# Fitting a minibinder to the strands of a tail fiber protein

This site on a tail fiber protein presents two kinds of chemistry side by side: backbone amides and carbonyls that need hydrogen-bond partners once water is displaced, and aromatic and aliphatic side chains that need a complementary surface. Our 63-residue minibinder has to accommodate both. All structures and binding effects here are computed rather than measured, and they may be mistaken.

Target: MQGLQCWDQYGRLVVDVGDYNMRFIGTVYLNVGPGANAWSVPVQGMRPNGWLAVLRTSLYWNDYYCIPGNNAFTVQYLPVSSPYTATLTFDVYKFEV

Starting binder: SRSYMILQDRGGPVVVEGDFEEIIKEAKEVIREMEPKLAKRLIKALDEAVEEYGENILIRIIQ

Backbone model:
């Protein structure tokens, strides 16, 4: 399974070229804010390989990184400043070869 | 400015952070190790995305 994907700042998939199939699983939400810089978001059935969560909102799109795990993904806040209070929207995908 | 890309391989996702131009250079280096015909298509698509969206793209490479 090899390819290239690119999303714009609004979370739209604008490049999708490869030898794989991608299936939309669902949308999930996370409330973030001061006091933490990492969160776990439950997604039943998620695995570290073959899954992806993509942040949809443009206000914070490059402040957060998503790390798929077992039955959840971790959201990591990257800047050194405290996060602003917000509700983040993630689209979850599964890849099949 | 600071950018990142996701490298998806057998060990799971890896985040690579850096300046946007460095990220594009590294992305192309990874793509060039793929099958030549696929690599040509992917580099063309990446160049077009950079031209259209500039630094406002999230890049994921599936190895």
């Amino acid at each position: 399974m090899q390819g290239l994907q690119c999303w714009d700042q609004y979370g739209r998939l604008v490049v999708d070229v490869g030898d794989y199939n991608m299936r939309f699983i669902g949308t999930v939400y996370l409330n973030v804010g001061p006091g933490a810089n990492a969160w776990s978001v439950p997604v039943q059935g998620m695995r570290p390989n073959g899954w992806l969560a993509v942040l949809r909102t443009s206000l914070y799109w490059n402040d957060y990184y998503c790390i798929p795990g077992n039955n959840a993904f971790t959201v990591q806040y990257l800047p050194v400043s405290s996060p602003y209070t917000a509700t983040l929207t993630f689209d979850v995908y599964k890849f099949e070869v | 400015s600071r950018s990142y890309m996701i490298l998806q391989d057998r060990g799971g996702p890896v985040v690579v952070e850096g300046d946007f131009e460095e990220i594009i250079k590294e992305a192309k280096e990874v793509i060039r190790e793929m099958e030549p015909k696929l690599a040509k298509r992917l580099i063309k698509a990446l160049d077009e995305a950079v031209e259209e969206y500039g630094e406002n793209i999230l890049i994921r490479i599936i190895q």

The binder's third strand pairs with the backbone of target Gly3, Gln5 and Trp7. Its second helix covers target Leu4, Val14 and Val17, while its first two strands reach target Tyr64, Tyr65 and Pro68. Each mutant is made from the template, the best design so far, and edits always refer to the binder.

## 1. Arg10 to Val, Ile57 to His

Both positions lie in loops. The Arg10 backbone hydrogen-bonds to target Asn49, and Ile57 grazes target Trp7 and Trp61. According to the structural model, the pair decreases binding. No reliable pose emerges, though a polar histidine may suit those tryptophans less well than isoleucine.

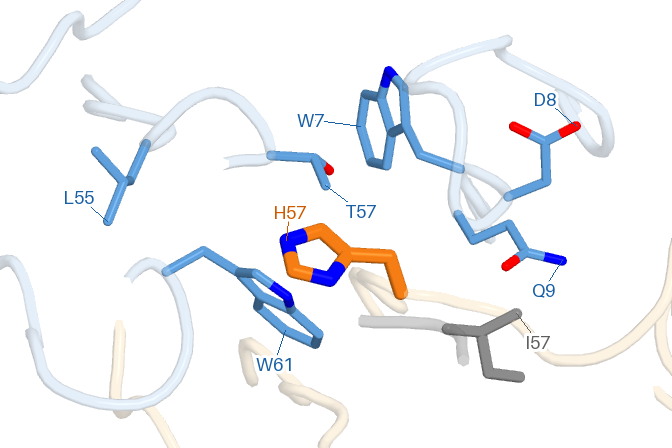
Ile57 (gray) to His (orange), with target residues including Trp7 and Trp61 in blue. Dashes in these pictures mark polar contacts in a single prediction; the discussion ignores those that don't recur across predictions.

## 2. Arg41 to Pro, Ile61 to Ala

Arg41, in the second helix, brushes target Val17; Ile61, in the third strand, lightly touches target Gly3 and Leu4. This mutant should bind less tightly than the template. Its placement is uncertain. Proline could disrupt the helix, or alanine could leave a packing gap.

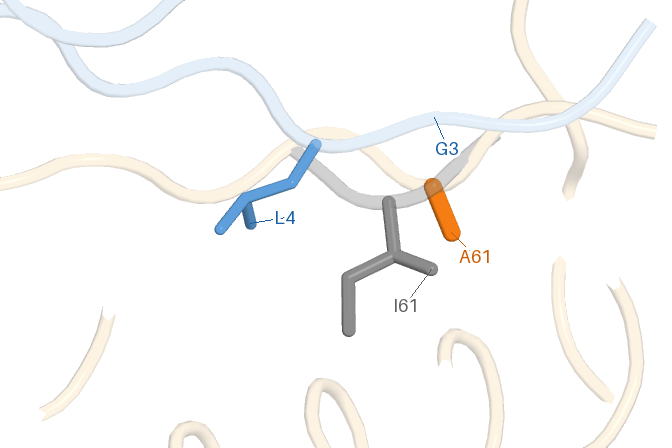
Ile61 to Ala near target Gly3 and Leu4, with the mutant overlaid on the earlier pose.

## 3. Met34 to Asn, Leu38 to Glu

Loop residue Met34 and helical Leu38 both rest against target Gln2. Versus the template, this mutant is probably the weaker binder. There is no dependable complex to inspect, but making two neighboring hydrophobic residues polar may unsettle this corner of the binder.

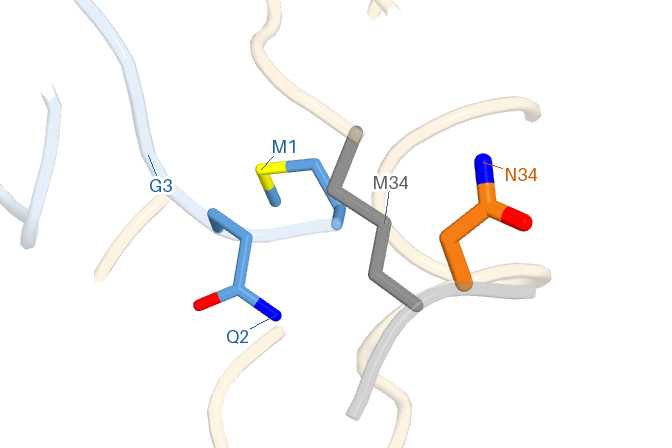
Met34 to Asn beside target Met1, Gln2 and Gly3.

## 4. Pro13 to Thr, Ile62 to Leu

Pro13, in the second strand, sits against target Pro68. Ile62, in the third, pairs with target Gly3 and contacts target Met1, Gln2 and Tyr20. In the model these edits increase binding, and the mutant becomes the template.

Thr13 keeps proline's contact and adds a hydrogen bond to the backbone of target Pro48. Leu62 behaves much like isoleucine, minus some packing against target Gly3. Binder Ile6 now meets target Leu52, and binder Gln8 bonds to the backbone of target Trp51. Threonine's ability to donate hydrogen bonds, which proline lacks, is a plausible reason, although neither edit is tested alone.

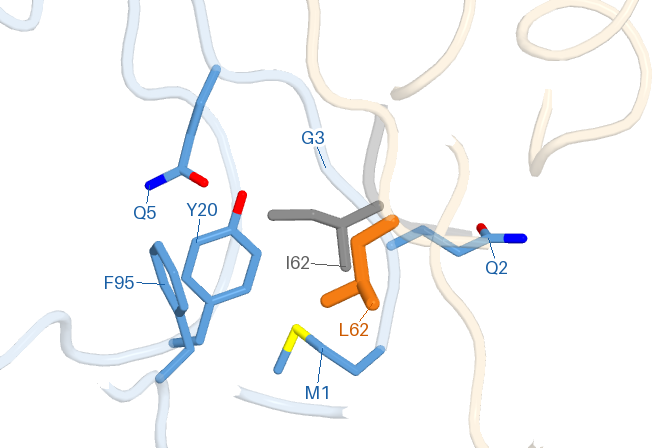
Ile62 to Leu among target Met1, Gln2, Gly3 and Tyr20.

## 5. Met34 to Tyr, Glu35 to Gln

Met34 leans on target Gln2, which its loop neighbor Glu35 only skims. The mutant should bind less tightly than the template. Tyr34 scarcely reaches that glutamine, while Gln35 packs against it and bonds to the backbone of target Gly3. Binder Ile6 loses target Leu52, however, so local gains may come at the expense of fit elsewhere.

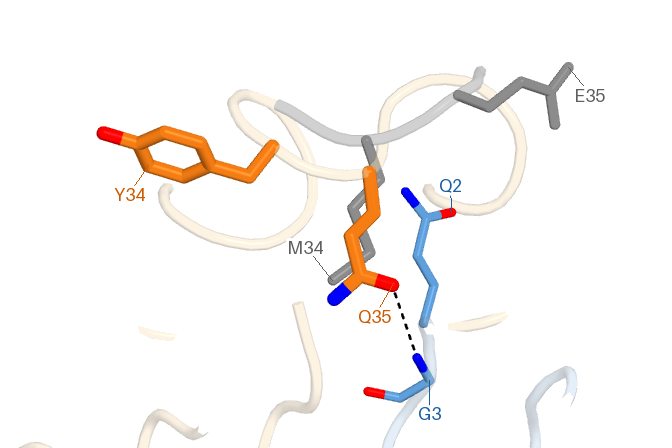
Met34 to Tyr and Glu35 to Gln by target Gln2 and Gly3, with the old binder overlaid on the new pose.

## 6. Val15 to Thr, Tyr53 to Glu

Val15, in the second strand, contacts target Tyr65; helical Tyr53 lies over target Asp8 and Val14. Against the template, this is probably the weaker binder. Thr15 keeps its contact, but Glu53 loses target Val14 and puts a negative charge beside target Asp8. Repulsion is a likely contributor, and hydrogen bonds from binder Tyr4, Gln8 and Arg10 also disappear.

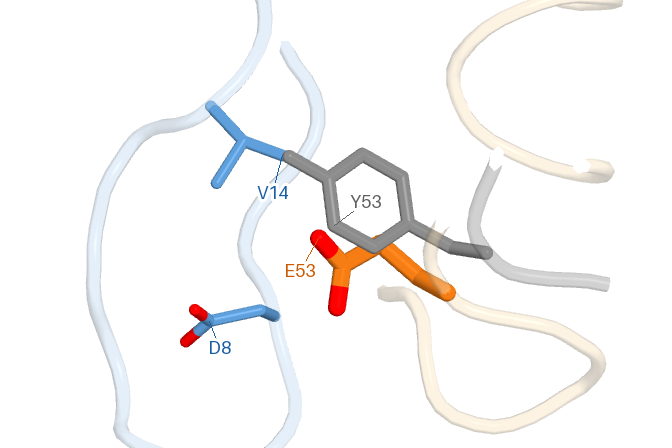
Tyr53 to Glu next to target Asp8 and Val14.

## 7. Arg2 to Glu, Ala49 to Phe

Arg2, near the amino terminus, grazes target Asn62 and Leu78, and helical Ala49 just reaches target Val15. The model predicts a large decrease in binding. It finds no convincing pose; the phenyl ring may be too bulky here, though the charge reversal could also matter.

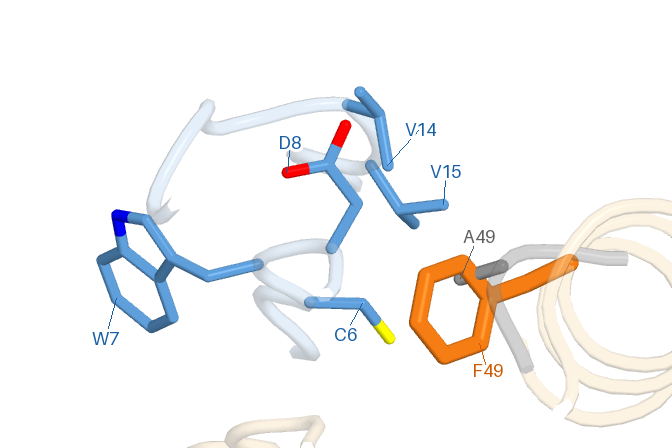
Ala49 to Phe near target Cys6, Val14 and Val15.

## 8. Met34 to Ile, Leu42 to Ser

Met34 contacts target Gln2, while Leu42 reaches from the second helix onto target Gly3, Leu4 and Val17. This mutant should bind far less tightly than the template. The complex is poorly defined, but a small polar serine presumably cannot cover the hydrophobic patch under leucine. The share due to Ile34 is unknown.

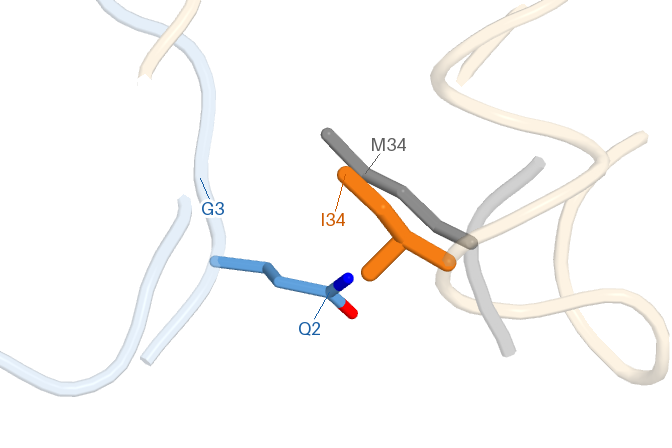
Met34 to Ile near target Gln2 and Gly3, with the mutant superposed on the earlier pose.

## 9. Ser3 to Phe, Leu58 to Val

Ser3, in the first strand, brushes target Asn62. Leu58, in the third, pairs with target Trp7 and packs against it and target Trp61. This mutant is probably a stronger binder than the template, and replaces it.

Val58 keeps the backbone pairing and target Trp61, Phe3 touches the target only lightly, and binder Ile57 gains target Cys6. Other contacts lapse, including binder Arg10's hydrogen bond, so the interface offers no clear explanation. Valine's preference for strands may help.

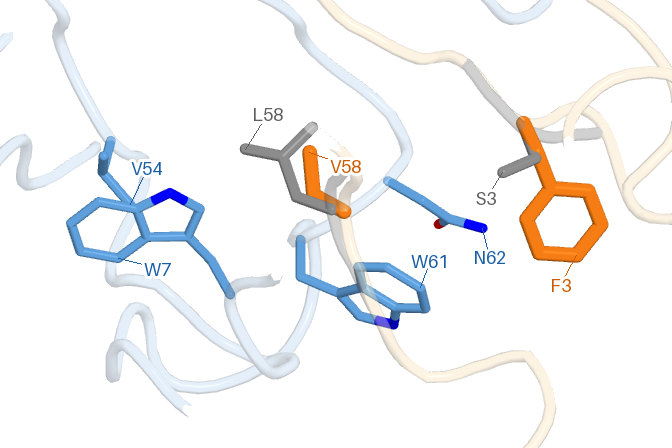
Leu58 to Val and Ser3 to Phe around target Trp7, Trp61 and Asn62.

## 10. Leu38 to Ala, Ile61 to Met

Leu38 rests on target Gln2, and Ile61 skims target Gly3 and Leu4. According to the model, binding is essentially unaffected, and the template stays. Ala38 makes no lasting contact, binder Met34 loses its packing against target Gln2, and Met61 touches what isoleucine did. Packing on that glutamine from this side therefore seems to count for little.

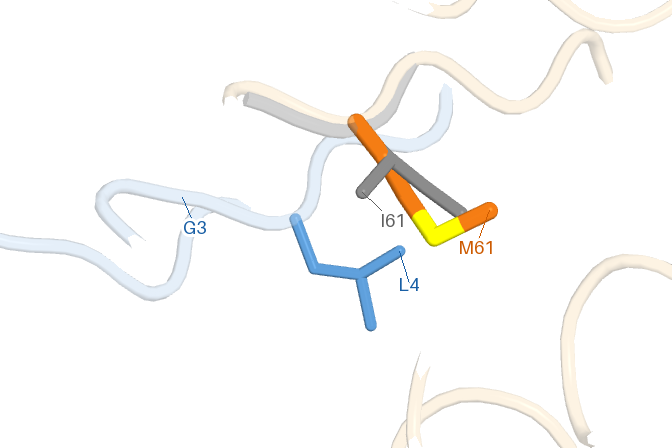
Ile61 to Met beside target Gly3 and Leu4.

## 11. Gly12 to Ile, Thr13 to Phe

In the second strand, Gly12 grazes target Pro48 and Asn49, while Thr13 hydrogen-bonds to target Pro48 through backbone and side chain. The mutant should bind much less tightly than the template. It cannot be placed reliably. Two bulky residues may crowd the target loop, and phenylalanine has no hydroxyl to offer it.

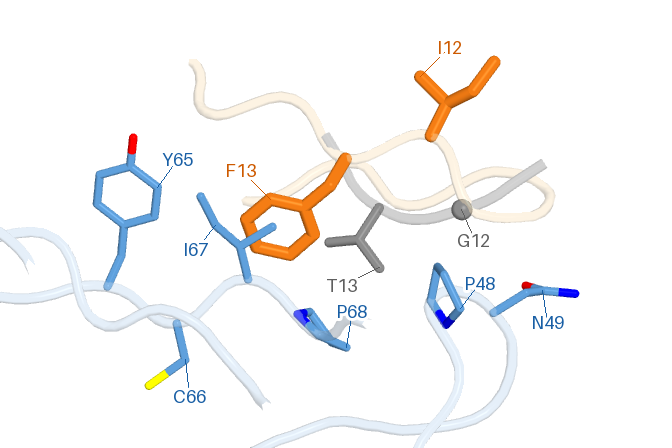
Gly12 to Ile and Thr13 to Phe near target Pro48, Asn49 and Pro68.

## 12. Tyr4 to Ala, Gln63 to Trp

Tyr4, in the first strand, bonds to the backbone of target Tyr64 and lies against target Tyr65. Terminal Gln63 brushes target Met1 and Gln2. Versus the template, this is probably a far weaker binder. Ala4 holds neither of tyrosine's contacts, Trp63 stays peripheral, and binder Thr13 loses its backbone pairing. The missing tyrosine is the likelier cause.

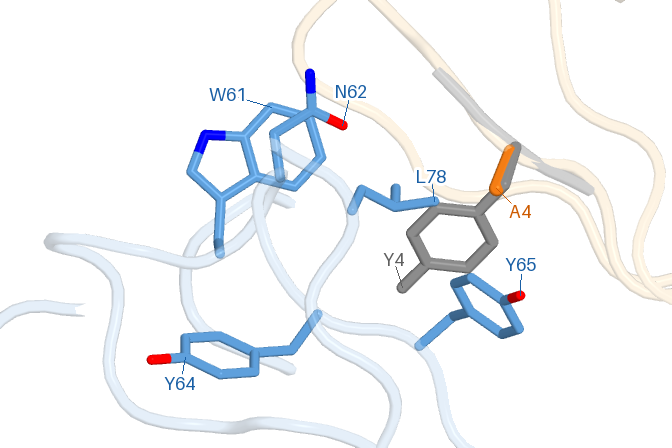
Tyr4 to Ala facing target Tyr64, Tyr65 and Leu78.

## 13. Val15 to Phe, Ile61 to Asn

Val15 sits against target Tyr65, and Ile61 has glancing contact with target Gly3 and Leu4. In the model these edits sharply decrease binding. No trustworthy pose results. Phenylalanine may overfill valine's space, while asparagine, polar and a poor strand former, may weaken the third strand.

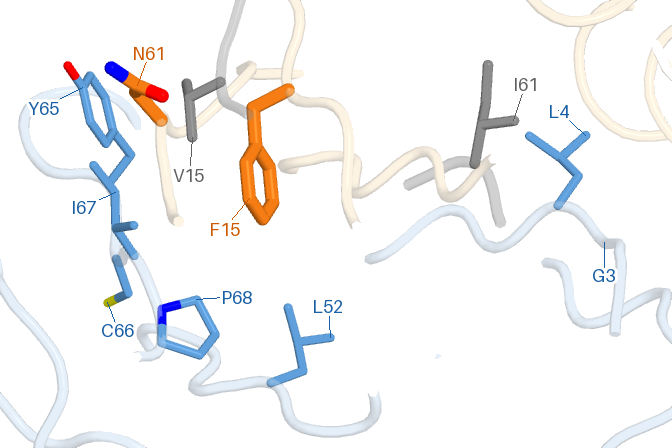
Val15 to Phe and Ile61 to Asn, laid onto the earlier pose, with target Gly3, Leu4 and Tyr65.

## 14. Thr13 to Met, Glu17 to Arg

Thr13 bonds to target Pro48 and contacts target Pro68. Farther along the strand, Glu17 packs against and hydrogen-bonds to target Tyr65. This mutant should bind far less tightly than the template. Met13 settles on target Ile67 and Pro68, and Arg17 on target Leu78, but neither keeps the hydrogen bonds. The new packing apparently cannot replace them.

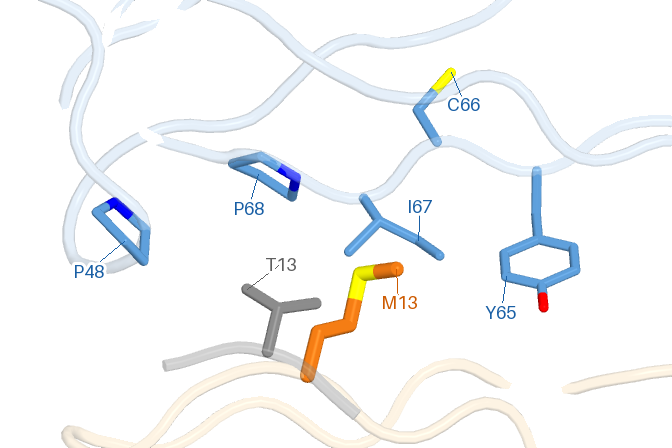
Thr13 to Met among target Pro48, Ile67 and Pro68.

## 15. Ile59 to Ser, Arg60 to Val

In the third strand, Ile59 lightly touches target Leu4, Gln5 and Cys6. Arg60 bonds to target Gln5 through backbone and side chain and lies across target Leu52 and Phe95. The mutant is probably much the weaker binder.

Ser59 pairs with target Trp7 and Val60 contacts target Cys6, while arginine's interactions vanish and binder Tyr4 leaves target Tyr64 and Tyr65. This suggests that the strand shifts and disturbs the wider interface.

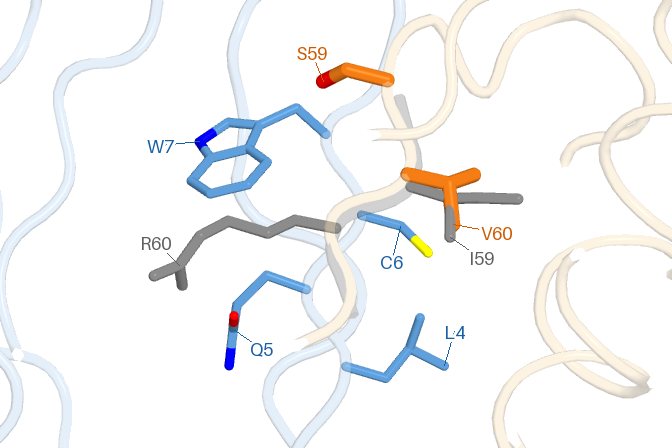
Ile59 to Ser and Arg60 to Val along target Leu4 through Trp7, with the old binder superposed on the new pose.

## 16. Gly11 to Asp, Lys37 to Glu

Neither loop residue Gly11 nor helical Lys37 makes a persistent target contact. According to the model, the pair increases binding, and this mutant becomes the template. Asp11 just reaches target Pro48, Glu37 stays clear, and binder Arg10 regains its backbone bond to target Asn49. Replacing glycine may steady the loop, or added negative charge may help; the contacts do not settle it.

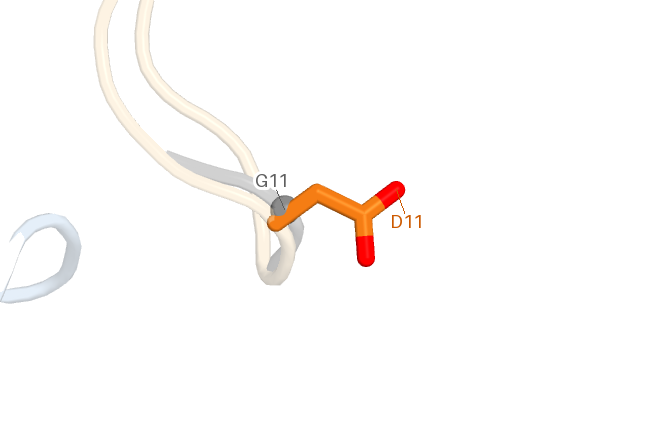
Gly11 to Asp, with no target residue close enough to be drawn.

## 17. Phe3 to Leu, Ile59 to Gln

In this template Phe3 packs against target Asn62, and Ile59 grazes target Leu4, Gln5 and Cys6. The mutant should bind far less tightly. Its pose is unresolved, but both mutants with a polar residue at binder position 59 fare badly, hinting that isoleucine supports the pairing strand. Losing the phenyl ring may contribute too.

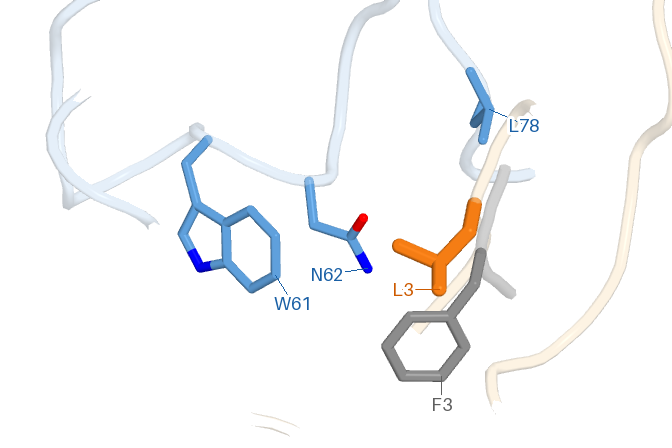
Phe3 to Leu near target Trp61, Asn62 and Leu78, with the mutant overlaid on the earlier pose.

## The best design and what the target wants

The best design is mutant 16, carrying Ser3 to Phe, Gly11 to Asp, Pro13 to Thr, Lys37 to Glu, Leu58 to Val and Ile62 to Leu. It is predicted to bind far better than the start, with a confidently modelled interface.

Final binder: SRFYMILQDRDGTVVVEGDFEEIIKEAKEVIREMEPELAKRLIKALDEAVEEYGENIVIRILQ

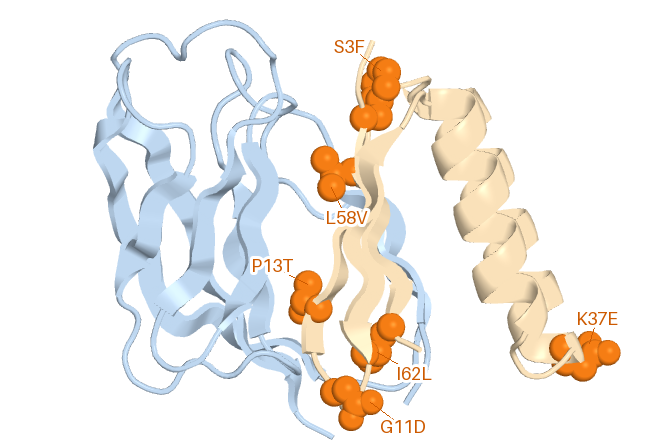
The final complex, with the target pale blue, the binder pale orange and side chains that differ from the start as orange spheres.

The predictions favor a binder whose Val58, Arg60 and Leu62 pair with the backbones of target Trp7, Gln5 and Gly3. Arginine suits the middle position, where it can both hydrogen-bond and reach across target Leu52 and Phe95. Binder positions 59 and 61 seem to need sizeable hydrophobic side chains despite their slight contact, as does position 42 over target Leu4 and Val17.

Across the rest of the site, they favor well-placed polar groups: binder Tyr4 to the backbone of target Tyr64, binder Thr13 to that of target Pro48, and binder Glu17 to target Tyr65, with a compact binder Val15 alongside. Binder position 38 appears to tolerate alanine.

They disfavor an acid beside target Asp8, proline within the second helix, and bulky replacements at binder positions 12, 13, 15 and 49. Because every mutant carries two edits, each of these single-position preferences remains an inference.